Client: The target is a bacterial macro domain protein: MAFSIVHGDIVTMDTDAIVNAANSQLLAGSGVCGAIFRAAGERAGELQAECLAKAPCPTGQSVLTDSYGLKAKYIIHTVGPVWQGGTQGEKDLLYSCYRTALDLAADAQCKSIAFPLISAGIFGYPKEEALAVARQAVTDFLAQGDMDVRLVLYP

The starting binder is a nanobody, numbered sequentially along its chain: EVQLVESGGGVVQPGGSLRLSCAASGFKFDDENVYWYRQAAGIERELIATILFGDVKAYVDSVKGRFTISRDNSENTMYLQMNSLRAEDTGLYYCARADGERPFELYWGQGTLVTVSS

Modelled complex:
């Protein structure tokens, strides 16, 4: 279907899946990750426990968990690259984050997914370049698949 | 400078109890995510307990029901109460906190040794 960009809070999205900008240890952190774990409320401990069972998750890869009370059915945890100037394969790793997350959503029969702008926060990926990778990965996926994809930018 | 100092380790018989402490300086625990890890000889550190957002606790299955994590914000200290200790609980115990600026890095203490033997 279509790729759209919206401004808002990813934890409030009612897509079938939402994507967490995760660390490789799949530990509750700050930013989008912190917001997602905080939104799970009393069930954040259960979310952390499922994440521990699936850690570590390598950079460029994704894992799927239950949402533990969020509106979405699933959380897909993806580990974006830390920006080191663009010469360490960061573009390919970031592309892989979107593709592996989309593949997991499709395998779980999701019809919709919401992404943050992966790696563009404290991981340091330049925002315009990160956006271009997101557009390319989603466009490539939609050439062969069907998904309602939202990129959720924090205001 | 951020520092974490563990204490309270020692030698204890199976079935016994120990209380570990982790004193923090250079930051306040408050609502930070904090962790206890342990490391047996020749094995990588494993996460065993955590407090998320100041009050949400999680444990791995091997310690659930036997260990209790807690925190005293007025003393800026985190605790691990360990009951019904088993030989497989032997190891170095570390406290850690996540770096909000670099979410893939943890700040570590020096560790405190727990030995469970007859």
């Amino acid at each position: 279907m279509a790729f759209s960009i919206v401004h808002g809070d990813i934890v409030t999205m009612d897509t079938d899946a939402i994507v967490n900008a995760a660390n490789s240890q799949l530990l509750a952190g700050s930013g989008v990750c912190g917001a997602i774990f905080r939104a799970a409320g009393e069930r954040a401990g259960e979310l952390q426990a499922e994440c521990l069972a699936k850690a570590p998750c390598p950079t460029g890869q994704s894992v799927l968990t239950d949402s533990y009370g969020l509106k979405a059915k699933y959380i897909i945890h993806t580990v974006g690259p830390v920006w080191q100037g663009g010469t360490q394969g960061e573009k390919d790793l970031l592309y892989s984050c979107y593709r592996t997350a989309l593949d997991l959503a499709a395998d779980a029969q999701c019809k919709s997914i919401a992404f943050p702008l992966i790696s563009a926060g404290i991981f340091g990926y330049p925002k315009e370049e990160a956006l271009a990778v997101a557009r390319q990965a989603v466009t490539d996926f939609l050439a062969q698949g069907d998904m309602d994809v939202r990129l959720v930018l924090y205001p | 400078e951020v520092q974490l100092v563990e204490s309270g380790g020692g030698v204890v018989q199976p079935g016994g109890s120990l209380r570990l402490s982790c004193a923090a300086s250079g930051f306040k625990f408050d609502d930070e995510n904090v962790y206890w890890y342990r490391q047996a000889a020749g094995i990588e550190r494993e996460l065993i307990a955590t407090i998320l957002f100041g009050d949400v606790k999680a444990y791995v299955d091997s310690v659930k029901g036997r260990f209790t994590i807690s925190r005293d914000n007025s003393e800026n200290t985190m605790y691990l109460q360990m009951n019904s200790l088993r030989a497989e609980d032997t190891g170095l115990y570390y406290c850690a906190r996540a770096d909000g600026e670099r979410p893939f890095e943890l700040y570590w203490g020096q560790g405190t040794l727990v030995t469970v033997s007859s």

Consultant: Every structure and binding effect discussed here is inferred by computation, not measured.

Client: The first round makes the binder substitutions E32Y, F104E and L106F. What happens?

Consultant: Predicted binding is essentially unchanged. In CDR3, F104 lies against the target's V82 and F123, whereas E104 meets target N23 and hydrogen bonds to the S24 backbone. F106 gains contact with target L27, and position 32 in CDR1 has no lasting partner either way. Gains and losses may cancel, and the starting design remains the parent sequence.

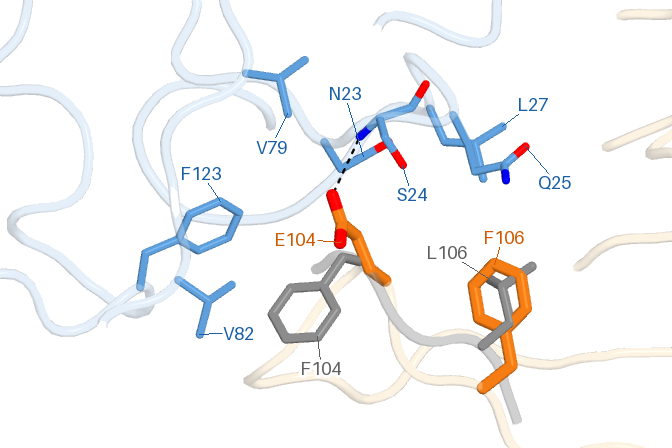
F104E and L106F near target N23, S24, L27, V82 and F123, with old side chains gray, new ones orange and target residues blue. In every panel, a dashed line is a polar contact in that particular model; only those that persist from model to model count as bonds in the text.

Client: What about L52M with A98M?

Consultant: This pair is predicted to strengthen binding greatly and becomes the parent sequence. In CDR2, M52 keeps leucine's contacts with target A28 and Q48. In CDR3, M98 reaches target L27 and G29, where alanine has no stable contact. Binder F53, P103 and F104 also gain target A44, V82 and N23, respectively. Flexible, nonpolar methionines plausibly fill gaps, though neither can be credited alone.

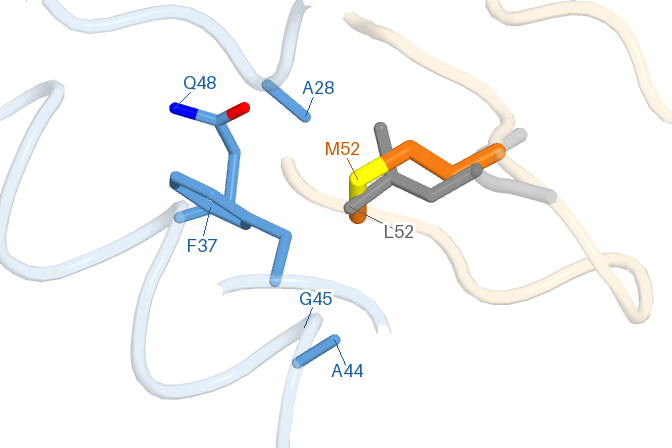
L52M beside target A28, F37, A44 and Q48.

Client: And L106F by itself?

Consultant: It ranks about level with the parent sequence and is not kept. The ring only grazes target L27, apparently adding little over a leucine that makes no lasting contact.

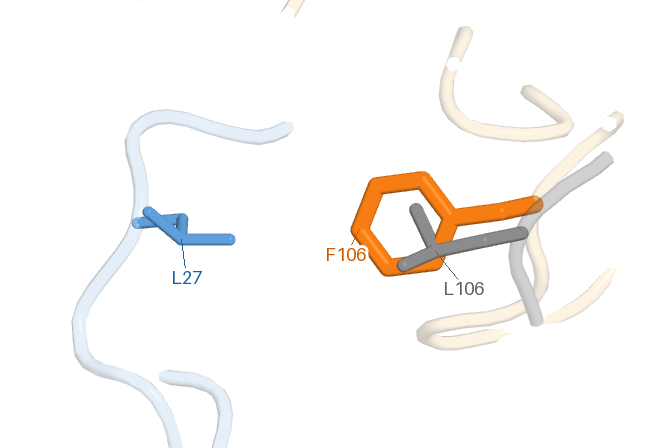
L106F near target L27.

Client: How does V56I fare?

Consultant: It is predicted to bind more tightly and is carried forward. Both side chains rest on A44 in a target helix, while binder M98 loses target G29. Isoleucine's extra carbon may fit this CDR2 site more snugly, although it gains no new partner.

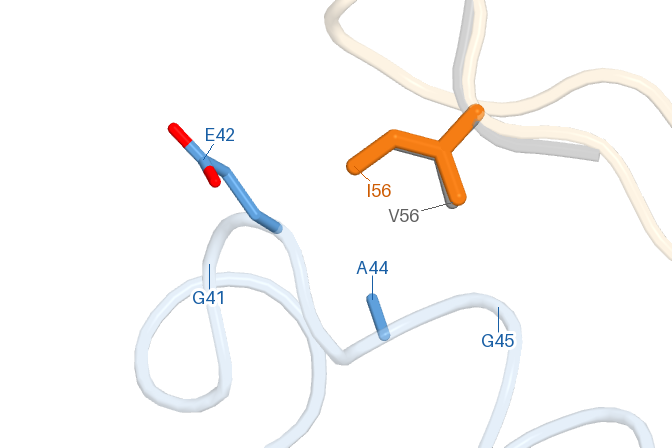
V56I beside target G41, A44 and G45.

Client: The next round combines M52F and F53E.

Consultant: That ranks far lower and is dropped. In the parent sequence, M52 sits against target A28 and Q48, and F53 against target F37, R38 and A44. The variant cannot be placed reliably, so its contacts are unknown. A rigid ring at 52 or a charge replacing the nonpolar ring at 53 could be responsible.

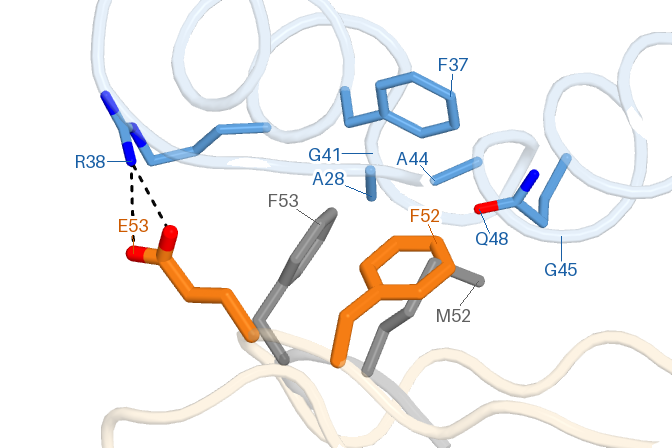
M52F and F53E with target A28, F37, R38, A44 and Q48.

Client: What do N33I and T50S do?

Consultant: They are predicted to weaken binding sharply, so neither stays. In CDR1, N33 hydrogen bonds to the backbone of target A28. Isoleucine still touches A28, but its side chain cannot make that bond. Binder position 50 only brushes target Q48 before and after, so the lost bond is the likelier cause, though it is not isolated.

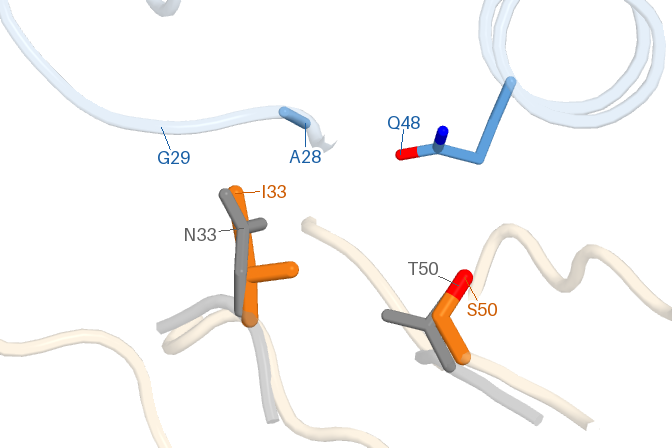
N33I and T50S near target A28, G29 and Q48.

Client: What about F53D alone?

Consultant: It is predicted to bind far more weakly and is discarded. Aspartate holds none of the ring's contacts with target F37, R38 and A44. The binder also loses D31's salt bridge to target R38, Y37's hydrogen bond to target Q25 and M98's contact with target L27. New links from binder A58 to target G45 and binder E101 to target S30 do not compensate. Despite the nearby arginine, this site seems to want nonpolar surface more than negative charge.

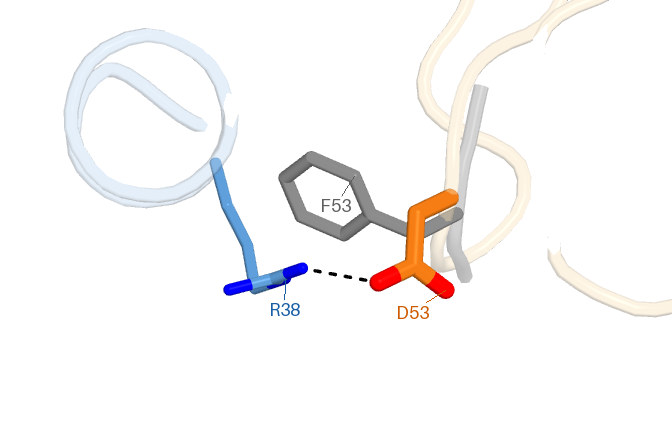
F53D near target R38, with the old binder laid onto the new pose.

Client: And M52L, I56L and G100V together?

Consultant: The trio ranks much lower, and the parent sequence stands. No dependable binding geometry emerges to explain why. The substitutions disturb M52's fit on target A28 and Q48 or I56's on target A44, perhaps, or crowd the spot where G100 skims target I122.

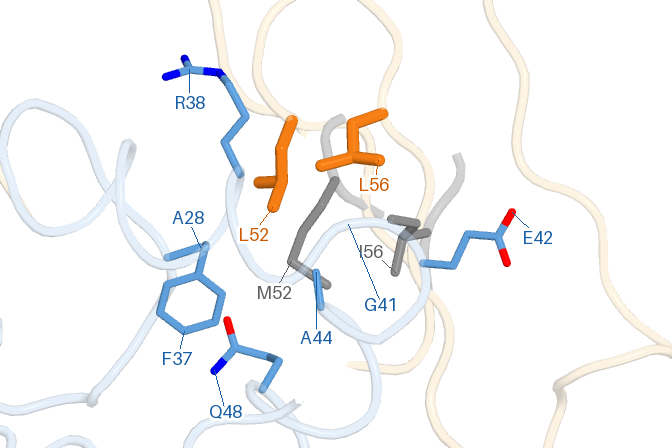
M52L and I56L with target A28, A44 and Q48.

Client: How does M52W do?

Consultant: It is predicted to diminish binding severely and is rejected. Methionine's contacts with target A28 and Q48 give way to a complex too uncertain to interpret. The space probably accepts a slender chain but not a bulky ring, which also fits the round containing M52F.

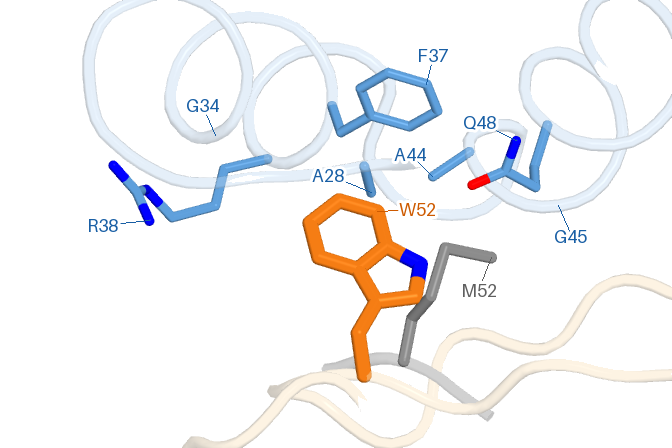
M52W among target A28, F37, A44 and Q48.

Client: This round pairs K57P with F104E.

Consultant: The pair is predicted to boost binding and joins the parent sequence. Position 104 leaves target V82 for N23, S24 and F123, hydrogen bonding to both the backbone and side chain of S24, good partners for a carboxylate. P57, like lysine, hardly meets target G45, but may stiffen CDR2, where T50 gains target Q48 and M52 gains target A44. Binder Y37 loses its bond to target Q25. Since the first round includes F104E without a net gain, its value may depend on context.

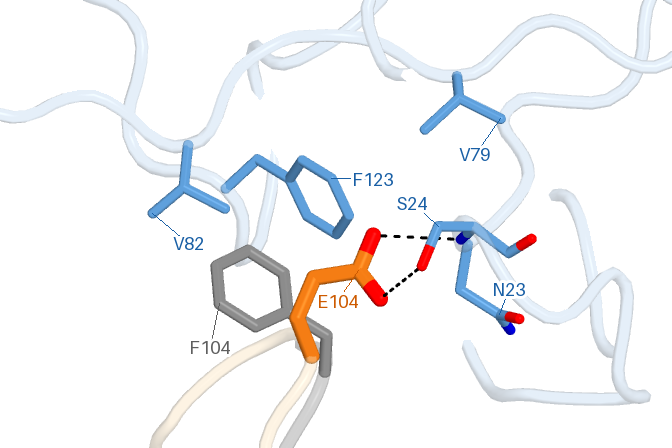
F104E beside target N23, S24, V82 and F123.

Client: What comes of F53Y with I56R?

Consultant: The design ranks lower and is set aside. Y53 keeps target R38 but loses F37 and A44. R56 retains target A44, adds G41 and E42, and hydrogen bonds to the G41 backbone. Elsewhere, binder N33 gains a bond to the target's G29 backbone, and binder L47 loses target L27. The added polar contacts apparently cannot repay the lost nonpolar packing.

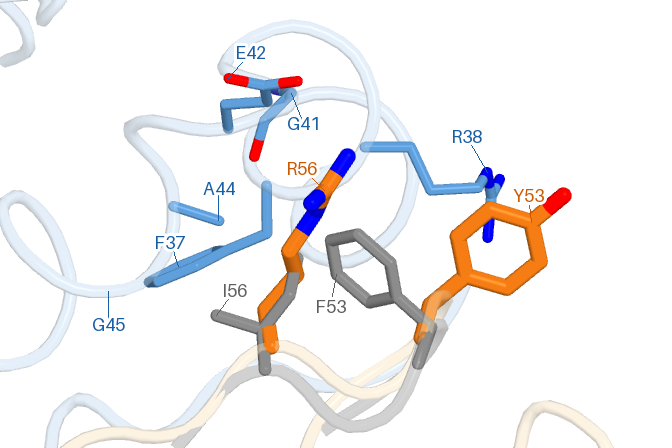
I56R and F53Y near target F37, R38, G41, E42 and A44.

Client: What if I56V restores the valine?

Consultant: That is predicted to weaken binding, so isoleucine stays. Valine still touches target A44, but binder F53 no longer does. This agrees with the V56I round and suggests that isoleucine helps seat the neighboring ring.

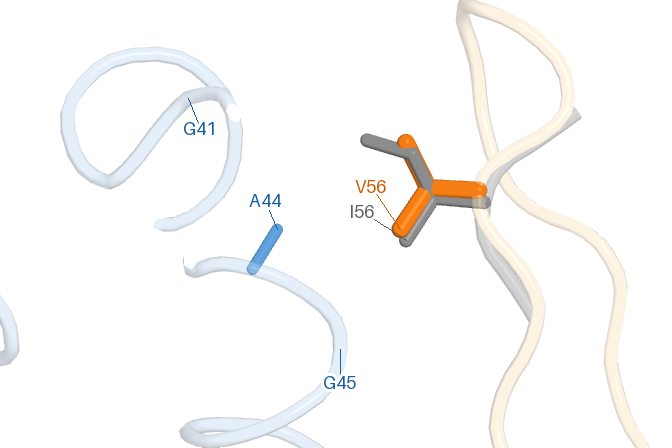
I56V beside target G41, A44 and G45.

Client: And F53L?

Consultant: This variant is predicted to bind more weakly and is not adopted. Leucine holds on to target R38 but misses F37 and A44. Being nonpolar seems insufficient here, and phenylalanine's broad, flat ring probably matters for spanning all three.

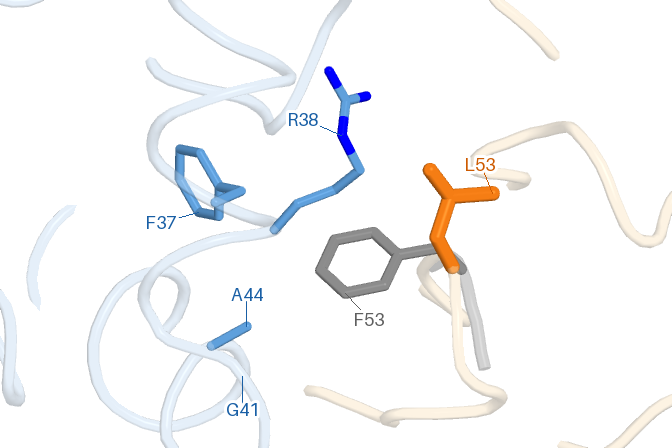
F53L with target F37, R38 and A44.

Client: How about P57S, P103I and E104H?

Consultant: Together they rank lower, leaving the parent sequence in place. H104 lies against target V82 and F123 without glutamate's hydrogen bonds to S24. I103 keeps target I122 and F123 but loses V82. Position 57 stays at the fringe of target G45, while binder M52 loses target A44. Any of these losses could contribute.

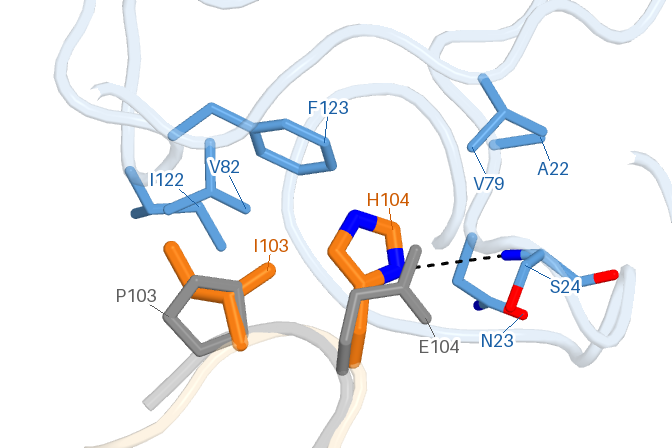
E104H and P103I near target S24, V82, I122 and F123.

Client: The next round brings V34M, G100E and L106F.

Consultant: These are predicted to strengthen binding, and all three enter the parent sequence. Unlike leucine, F106 settles against target L27, which binder L47 releases. Position 34 has no lasting target contact and position 100 only skims target I122, before and after. A ring suits the nonpolar L27, but L106F alone makes no clear difference in an earlier round, so the contacts do not fully explain the gain.

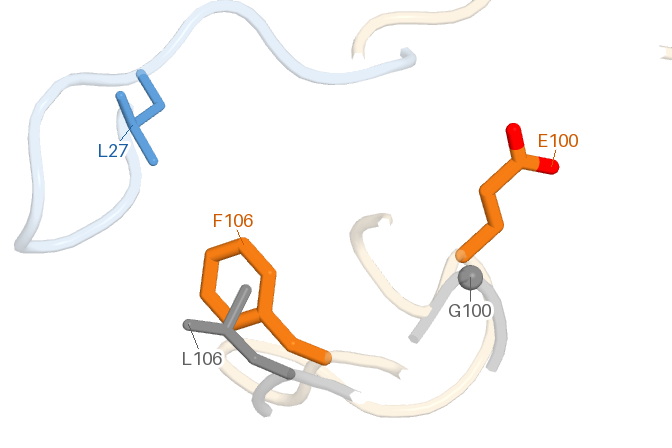
L106F and G100E with target L27.

Client: What about D31R and I56W?

Consultant: Predicted binding is greatly diminished, and both are dropped. D31R removes the salt bridge to target R38 and may bring like charges close. W56 spreads beyond target A44 to G41 and E42, while binder F53 loses target F37 and A44, perhaps crowded out by the tryptophan. The two effects cannot be separated.

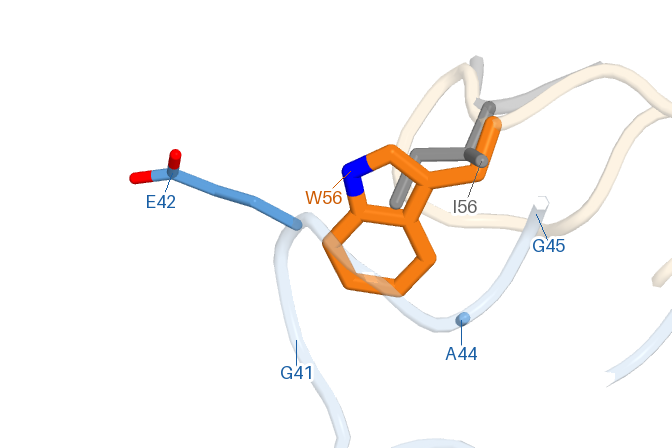
I56W beside target G41, E42 and A44.

Client: And Y35E with E100Q?

Consultant: The design ranks about the same, so the parent sequence is retained. E35 still meets target L27 but lacks tyrosine's hydrogen bond to the A28 backbone. Q100 stays marginal, brushing target S30 as well as I122. Binder L47 and T50 gain target L27, and binder V60 gains target L52, possibly offsetting the lost bond.

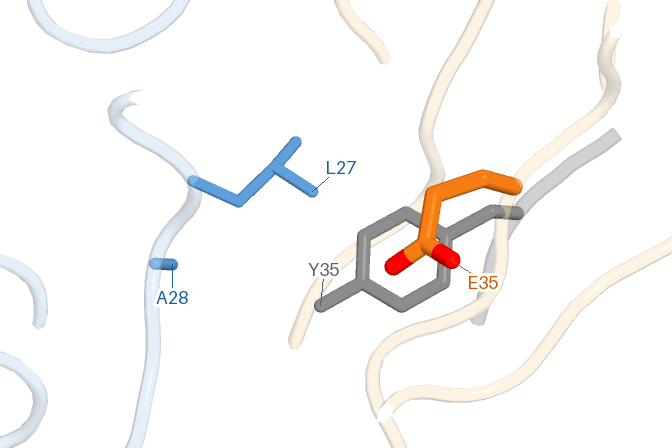
Y35E near target L27 and A28.

Client: Which design is best overall?

Consultant: The one carrying V34M, L52M, V56I, K57P, A98M, G100E, F104E and L106F. It ranks far higher than the start, with a confidently modelled interface: EVQLVESGGGVVQPGGSLRLSCAASGFKFDDENMYWYRQAAGIERELIATIMFGDIPAYVDSVKGRFTISRDNSENTMYLQMNSLRAEDTGLYYCARMDEERPEEFYWGQGTLVTVSS

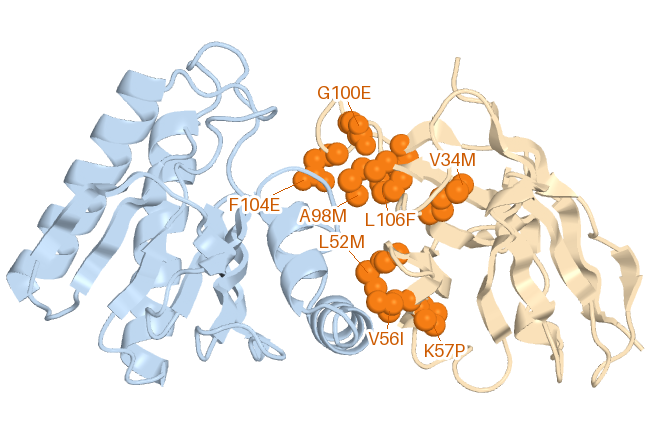
The whole final complex, with the target pale blue, the binder pale orange and side chains that differ from the start as orange spheres.

Client: So what does this target want from a binder?

Consultant: The predictions favor a closely fitted, nonpolar CDR2 against the target's helices. That means flexible methionine at 52 for target A28, F37, A44 and Q48, phenylalanine at 53 across target F37, R38, G41 and A44, and isoleucine at 56 on target A44. Binder Y35, M98 and F106 cover target L27, though 35 and 106 appear more tolerant of change, and P103 covers target V82, I122 and F123.

Around that packing, they favor specific polar partners: D31 for a salt bridge to target R38, N33 for a hydrogen bond to the target's A28 backbone, and E104 for hydrogen bonds to target S24. The evidence for these three comes from combined substitutions, so it is less direct.

They argue against large rings at 52, against aspartate, leucine or probably tyrosine at 53, and against shortening 56. Much larger side chains at 56 also look risky, because in the designs that carry them, their extra contacts come alongside a looser modelled fit of F53.